User: The target is acylphosphatase from Thermogymnomonas acidicola.

Target sequence: MGMKSYRVRFFGRVQGVNFRRSTADMARRLGVRGWVMNMPDGSVEALLQGPEERVRELVDYCRTSIRLASVTRVQLEEVEAEEFMDFTVRL

Starting antibody Fv: VH: EVQLVESGGGLVQPGGSLRLSCAASGFTLKAESFHWVRQAPGKGLEWVASIYVWFRRTSYADSVKGRFTISADTSKNTAYLQMNSLRAEDTAVYYCARDEGEPGEISDDGGFAYWGQGTLVTVSS VL: DIQMTQSPSSLSASVGDRVTITCRASQSVSGNFLAWYQQKPGKAPKLLIYSTSELASGVPSRFSGSRSGTDFTLTISSLQPEDFATYYCQQYHKGNRWTFGQGTKVELK

In silico complex, binder last:
């Protein structure tokens, strides 16, 4: 089953471009749990919980496939986290 | 001090192969990305290939796609460029470079902060 | 794909001059995906500016970068003897690709 938790930060033109909704929709399709939220500095932070290959696939989608977004930097770190049952958009 | 060292350059005939290495030393943390950039004699800089190790991504300039393969050995903090089917236009000094990114970090807007001194590849009959 | 046209291809200047080098993208780009490098003969390039306007570590403040639309500019406010070199811009493209400008040689007048 290989479930892992990752804290991810996306930088660039990532707010006001449907980024969080697009991330959540793809996360649910991939079976990735956790959350995504806008940060005060203009970045987007997510906690992504799932198999490593599914998390990688989701991060690649967010980097390259959200049409109105332009991701310039990604920071990803494996972390310990509580178990989530769904994927939510946080404010 | 932080240093990138290329090796493996030399003289080769058209159609031949070479393997370049880029070893990183003096870094306290491993790299996420390595890049190869070449410069033909008297010419400008040309990006060749990039690898992102945690993300398992490679990318290539159109001029080398299908002939060159970039790889990395994360345990040695070393990148490689396998160059096959070499042509005269591949003659250049080959630099390796990296950004500030650590494993799990992509910094495409951060520029190439570290460069090696280059290794010369000459492709001639 | 986006093409980067650098101008001028060369220029002559004196110590103390204000020098401006422009890179123009072939189409509108979003984000701050441009870097500037200095290269002296026989040496590797050195990063000067990243993210359009951020100074790299150890780079003197006489160097600055800016953007207006598809035009990106490197400015040296007061040219010093060590600044005679060739300068390259570099643009990031989605899909993990990069393009360098053709270079601008700055020569002593």
């Amino acid at each position: 089953m290989g479930m892992k938790s990752y804290r991810v930060r996306f930088f660039g033109r990532v707010q006001g471009v449907n980024f969080r909704r697009s991330t959540a929709d793809m996360a649910r399709r991939l079976g990735v749990r956790g959350w995504v939220m806008n940060m005060p500095d203009g970045s987007v932070e997510a906690l992504l919980q799932g198999p490593e290959e599914r998390v990688r696939e989701l991060v690649d989608y967010c980097r390259t496939s959200i049409r109105l977004a332009s991701v310039t930097r990604v920071q990803l770190e494996e972390v310990e986290a509580e178990e989530f049952m769904d994927f939510t958009v946080r404010l | 001090e932080v240093q990138l060292v290329e090796s493996g350059g030399g003289l080769v005939q058209p159609g031949g192969s070479l393997r370049l290495s880029c070893a990183a030393s003096g870094f306290t943390l491993k790299a996420e990305s390595f890049h190869w950039v070449r410069q033909a004699p008297g010419k400008g800089l040309e990006w060749v290939a990039s690898i992102y190790v945690w993300f398992r991504r490679t990318s290539y300039a159109d001029s080398v796609k299908g002939r060159f393969t970039i790889s990395a050995d994360t345990s040695k903090n070393t990148a490689y460029l396998q160059m096959n089917s070499l042509r005269a236009e591949d003659t250049a000094v080959y630099y390796c470079a990296r950004d500030e990114g650590e494993p799990g970090e992509i910094s495409d807007d951060g520029g190439f902060a570290y460069w090696g001194q280059g290794t010369l590849v000459t492709v001639s009959s | 794909d986006i093409q980067m046209t650098q101008s001028p291809s060369s220029l002559s200047a004196s110590v103390g001059d204000r020098v401006t080098i422009t890179c123009r993208a072939s189409q509108s780009v979003s984000g701050n995906f441009l870097a500037w490098y200095q290269q002296k003969p026989g040496k590797a390039p050195k990063l000067l500016i990243y993210s359009t306007s951020e100074l790299a570590s150890g780079v003197p403040s006489r160097f600055s970068g800016s953007r207006s639309g598809t035009d990106f500019t490197l400015t040296i406010s007061s040219l010093q003897p060590e600044d005679f070199a060739t300068y390259y811009c570099q643009q990031y493209h989605k899909g993990n690709r990069w393009t360098f400008g053709q270079g601008t040689k700055v020569e002593l007048k």

All structures and outcomes here are computed predictions rather than measurements, so real binding may differ.

Numbering each chain sequentially, with H: for heavy, L: for light and no prefix for the target, what happens with R to T at position H:57 and F to Y at position L:33?

Advisor: Predicted affinity is about unchanged, so the starting design remains the parent sequence. H:T57 gives up arginine's salt bridge to D60, while L:Y33 still rests against T72 and adds a hydrogen bond to the V71 backbone. The loss and gain may offset each other.

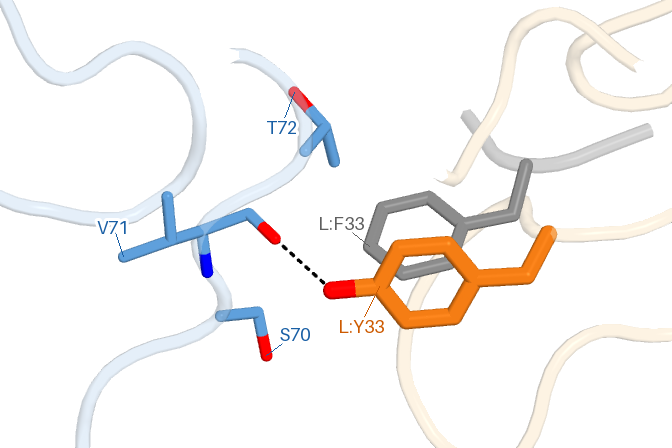
F to Y at position L:33 is shown near S70, V71 and T72, with the old side chain gray, the new one orange and target residues blue. In every panel, a dashed line is a polar contact in that particular model; some don't hold up in repeat predictions, and the text doesn't count them.

User: What about F to H at position H:55 and S to A at position L:30?

Advisor: This candidate ranks far worse. H:F55 lies against V59 in the parent sequence, and L:S30 only grazes S70. Polar histidine may suit that hydrophobic spot poorly, but the candidate has no reliable placement to support this.

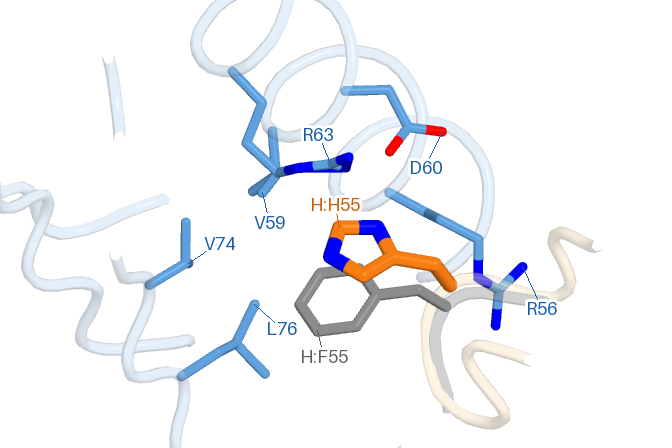
F to H at position H:55 is overlaid on the parent sequence's pose, among R56, V59, D60, R63, V74 and L76.

User: And F to N at position L:33 with W to Y at position L:98?

Advisor: Predicted affinity falls sharply, and the new contacts are uncertain. Asparagine removes the ring that leans on T72. L:W98 has no consistent target contact but might support the antibody's own structure, so either swap could be responsible.

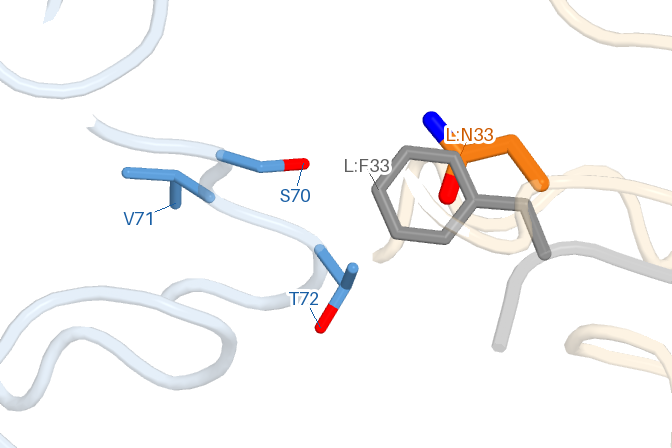
F to N at position L:33 appears beside S70, V71 and T72.

User: How do F to I at position H:55 and D to V at position H:108 fare?

Advisor: The modelled interaction gets much stronger, and both swaps enter the parent sequence. H:I55 sits against R63, whereas phenylalanine meets V59. H:V108 keeps the backbone hydrogen bond to T72 and adds packing there. Elsewhere, hydrogen bonds form to E52, Q75 and the R67 backbone. Branched hydrophobic side chains may fit these surfaces better, though neither swap can be credited alone.

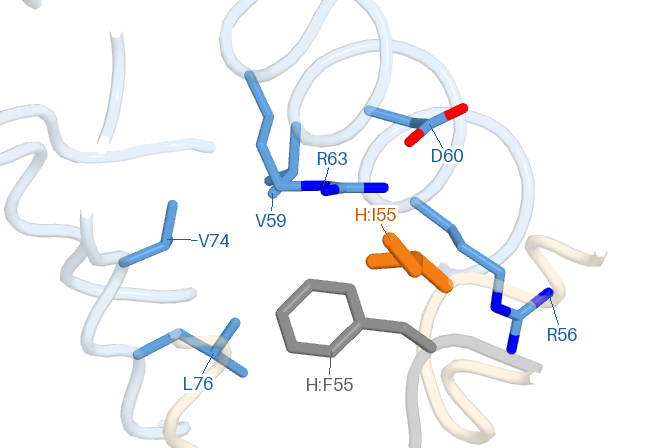
F to I at position H:55 is drawn with R56, V59, D60, R63, V74 and L76.

User: What follows from R to Y at position H:57 and D to Q at position H:109?

Advisor: The candidate ranks far worse and cannot be placed with confidence. Tyrosine cannot reproduce the H:R57 salt bridge to D60, and glutamine replaces a residue touching T72. Which matters more is unclear.

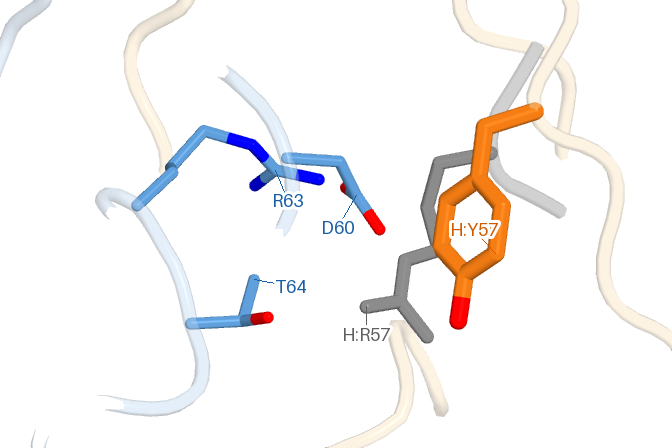
R to Y at position H:57 is shown with D60, R63 and T64.

User: What about D to L at position H:109 and S to Y at position L:30?

Advisor: Predicted affinity rises, making this the parent sequence. H:L109 goes from aspartate's simple packing to a backbone hydrogen bond with T72, taking over from H:V108. H:S107 gains a backbone bond to V74, and H:I106 nestles against V74 and L76, suggesting closer pairing of CDR-H3 with the target strand. Where serine hardly reaches the target, the longer L:Y30 covers S70 and hydrogen-bonds to the R63 and V71 backbones. Either swap may contribute.

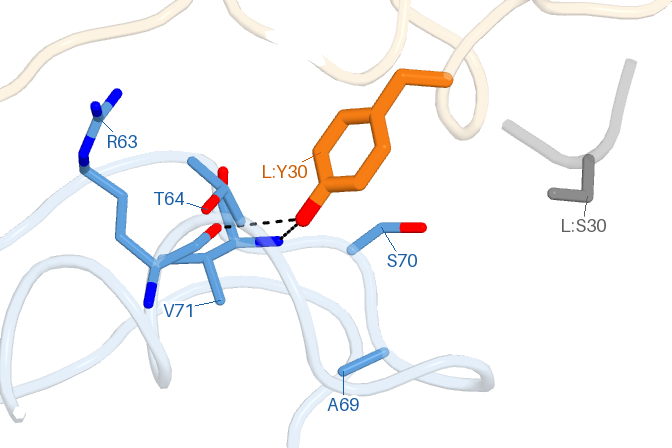
S to Y at position L:30 appears near R63, T64, A69, S70 and V71, with the earlier binder overlaid on the new pose.

User: And A to I at position H:31 with R to S at position H:57?

Advisor: The modelled interaction gets much weaker. H:I31 newly reaches L76, but H:S57 loses the D60 salt bridge. H:I106 also leaves V74 and L76, and H:S107 loses its V74 bond, which together may outweigh the gains.

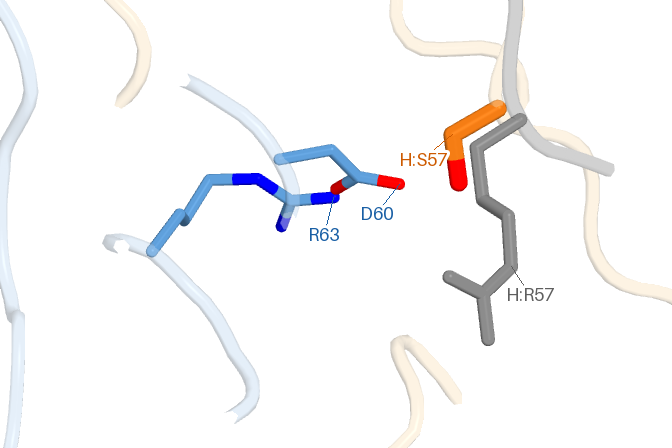
R to S at position H:57 is drawn beside D60 and R63.

User: Suppose R to S at position H:57 comes with N to D at position L:96?

Advisor: It ranks worse. H:S57 trades the salt bridge for hydrogen bonds to D60 and R63. L:D96 turns a hydrogen bond with R63 into a salt bridge, but also sits near the negative D60. That repulsion may matter more without arginine nearby.

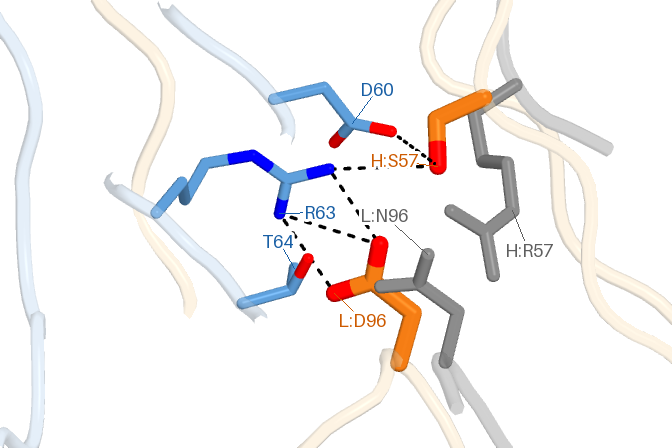
R to S at position H:57 and N to D at position L:96 appear with D60, R63 and T64.

User: What do I to F at position H:55 and S to P at position H:107 do?

Advisor: Predicted affinity falls steeply, leaving no trustworthy pose. Proline lacks an amide hydrogen and constrains the backbone, so it plausibly disrupts the pairing of H:107 with V74. Losing isoleucine's fit against D60 and R63 may also hurt.

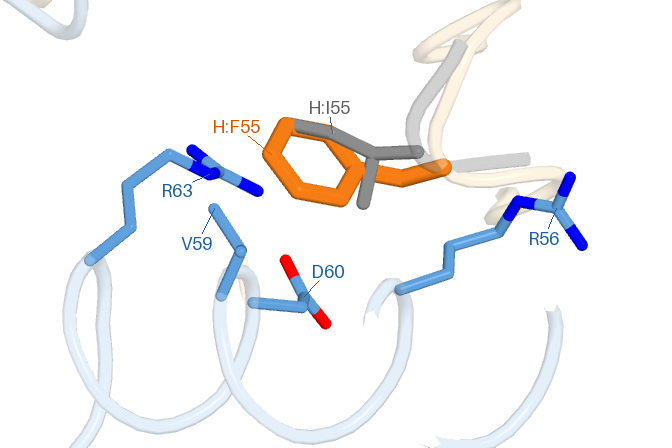
I to F at position H:55 is shown among R56, V59, D60 and R63.

User: How about F to V at position L:33 and N to D at position L:96?

Advisor: This pair ranks better and joins the parent sequence. The smaller L:V33 gives up most contact with T72, while L:D96 replaces its hydrogen bond to R63 with a salt bridge. Further bridges link H:R56 to E53 and H:E100 to R73. Aspartate may work here because H:R57 still balances D60, although the valine could also contribute.

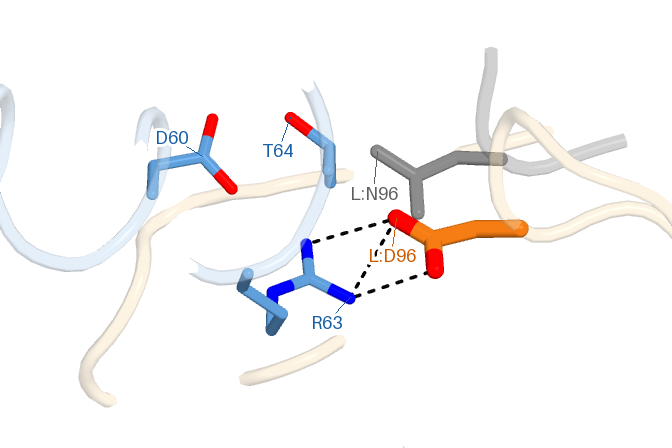
N to D at position L:96 is drawn with D60, R63 and T64.

User: On this parent sequence, what about A to I at position H:31 and R to S at position H:57?

Advisor: The modelled interaction gets weaker. H:I31 again finds L76, while the D60 salt bridge, the H:I106 packing against V74 and L76, and the H:S107 bond to V74 disappear. The added hydrophobic contact apparently does not compensate.

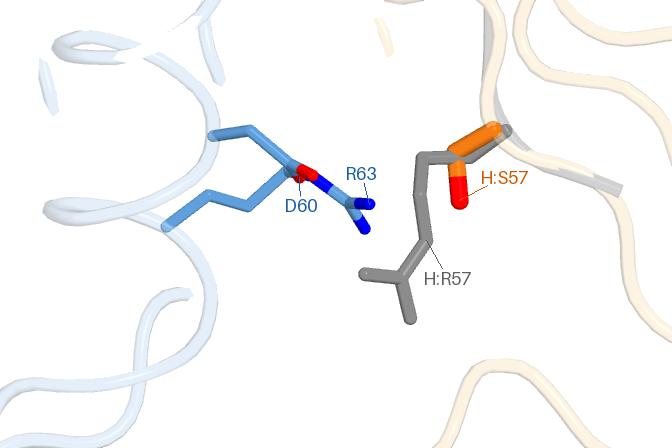
R to S at position H:57 appears next to D60 and R63.

User: And L to V at position L:34 with T to A at position L:52?

Advisor: Predicted affinity holds about level, and the parent sequence stays. Neither position engages the target consistently, before or after the swaps.

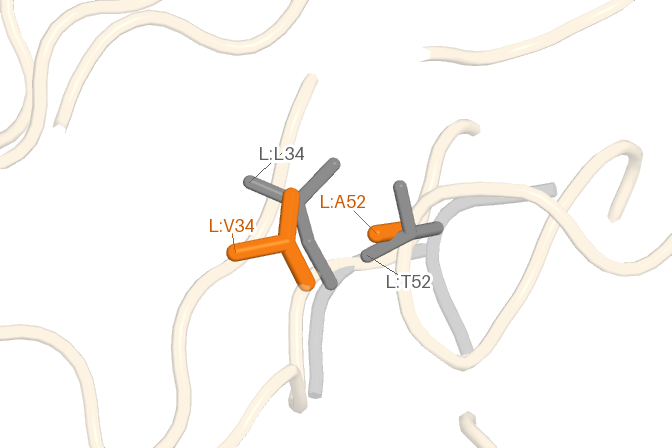
L to V at position L:34 and T to A at position L:52 are shown, with no target residue close enough to draw.

User: What comes of R to S at position H:57 and D to P at position H:99?

Advisor: The candidate ranks about the same and is not carried forward. H:S57 holds D60 through a hydrogen bond, perhaps partly replacing the salt bridge. Position H:99 has no stable target contact either way, although neighbouring H:E100 loses its bridge to R73.

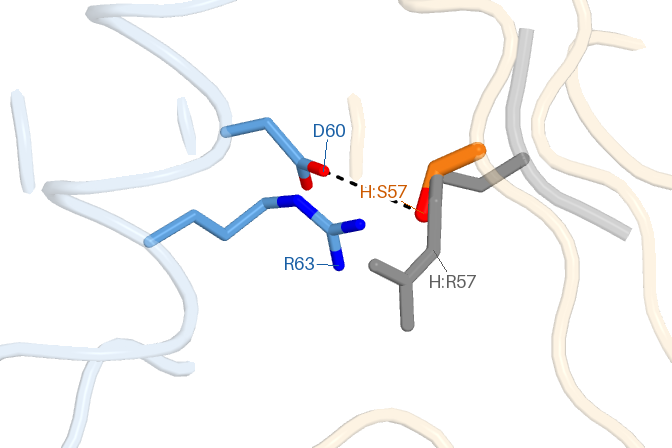
R to S at position H:57 is pictured with D60 and R63.

User: What if R to S at position H:57 accompanies L to V at position L:34?

Advisor: There is a large fall in predicted affinity. H:S57 loses the salt bridge and merely brushes D60 and R63, while contacts with R73, V74 and Q75 are lost elsewhere. L:V34 stays off the interface and is tolerated in an earlier candidate, which points toward the serine, though the contacts do not fully explain why its outcomes vary so widely.

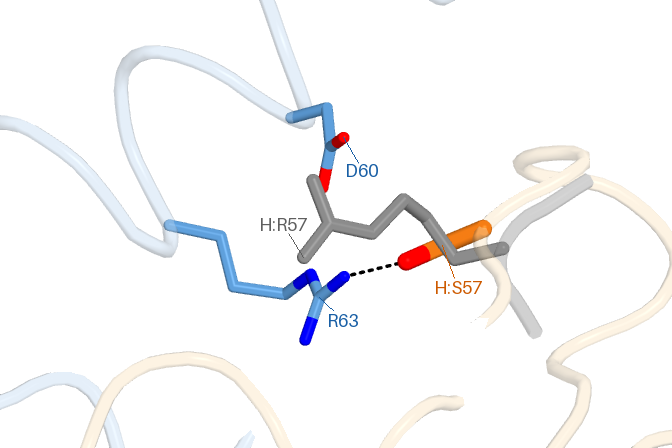
R to S at position H:57 is shown alongside D60 and R63.

User: How do E to D at position H:32 and D to P at position H:99 compare?

Advisor: The modelled interaction is about as strong, so the parent sequence stands. Neither position holds the target directly. Elsewhere, a gained hydrogen bond to E52 and a lost salt bridge to R73 are among shifts that may cancel.

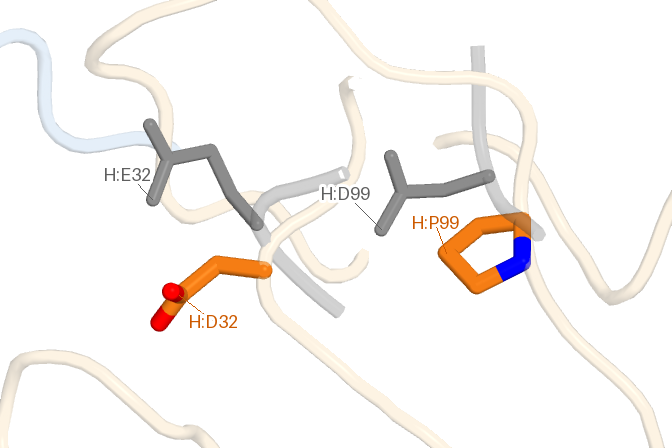
E to D at position H:32 and D to P at position H:99 appear without target residues, none being near enough.

User: Which design ranks best overall, and what does this target want?

Advisor: The current parent sequence ranks best, with predicted affinity far above the start and a confidently modelled interface. It carries H:I55, H:V108, H:L109, L:Y30, L:V33 and L:D96, which arrive in pairs, so their individual contributions are unresolved.

Final sequence: VH: EVQLVESGGGLVQPGGSLRLSCAASGFTLKAESFHWVRQAPGKGLEWVASIYVWIRRTSYADSVKGRFTISADTSKNTAYLQMNSLRAEDTAVYYCARDEGEPGEISVLGGFAYWGQGTLVTVSS VL: DIQMTQSPSSLSASVGDRVTITCRASQSVYGNVLAWYQQKPGKAPKLLIYSTSELASGVPSRFSGSRSGTDFTLTISSLQPEDFATYYCQQYHKGDRWTFGQGTKVELK

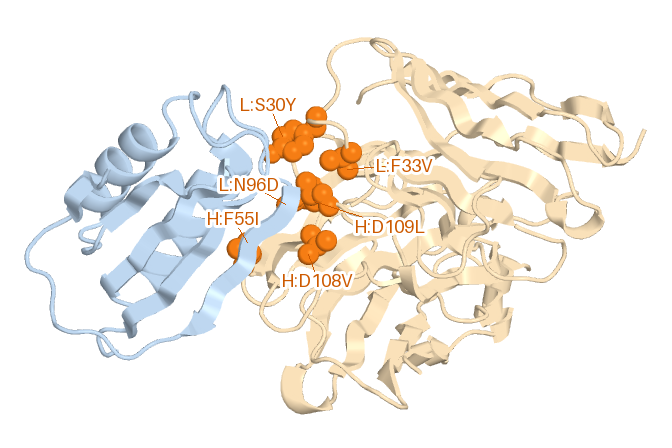
The whole final complex shows the target in pale blue, the binder in pale orange and side chains that differ from the start as orange spheres.

The predictions favor a CDR-H3 that pairs with the target strand, using the backbones of H:G104, H:I106, H:S107 and H:L109 to hold L76, V74 and T72. Hydrophobic side chains suit H:106, H:108 and H:109, while glutamates at H:100 and H:105 complement R73.

Along the helix, they favor the large aromatic H:W54 against Y6, V55, R56, V59 and L76, with branched H:I55 beside it. Opposite charges pair H:R56 with E53, H:R57 with D60, and L:D96 with R63. At the adjoining loop, L:Y30 offers a ring for S70 and a hydrogen bond for the V71 backbone.

The predictions argue against replacing H:R57, since candidates without it at best draw level. Histidine at H:55, proline at H:107 and asparagine at L:33 also look risky, though each appears only alongside another swap, and new side contacts seem a poor trade when they loosen the strand pairing.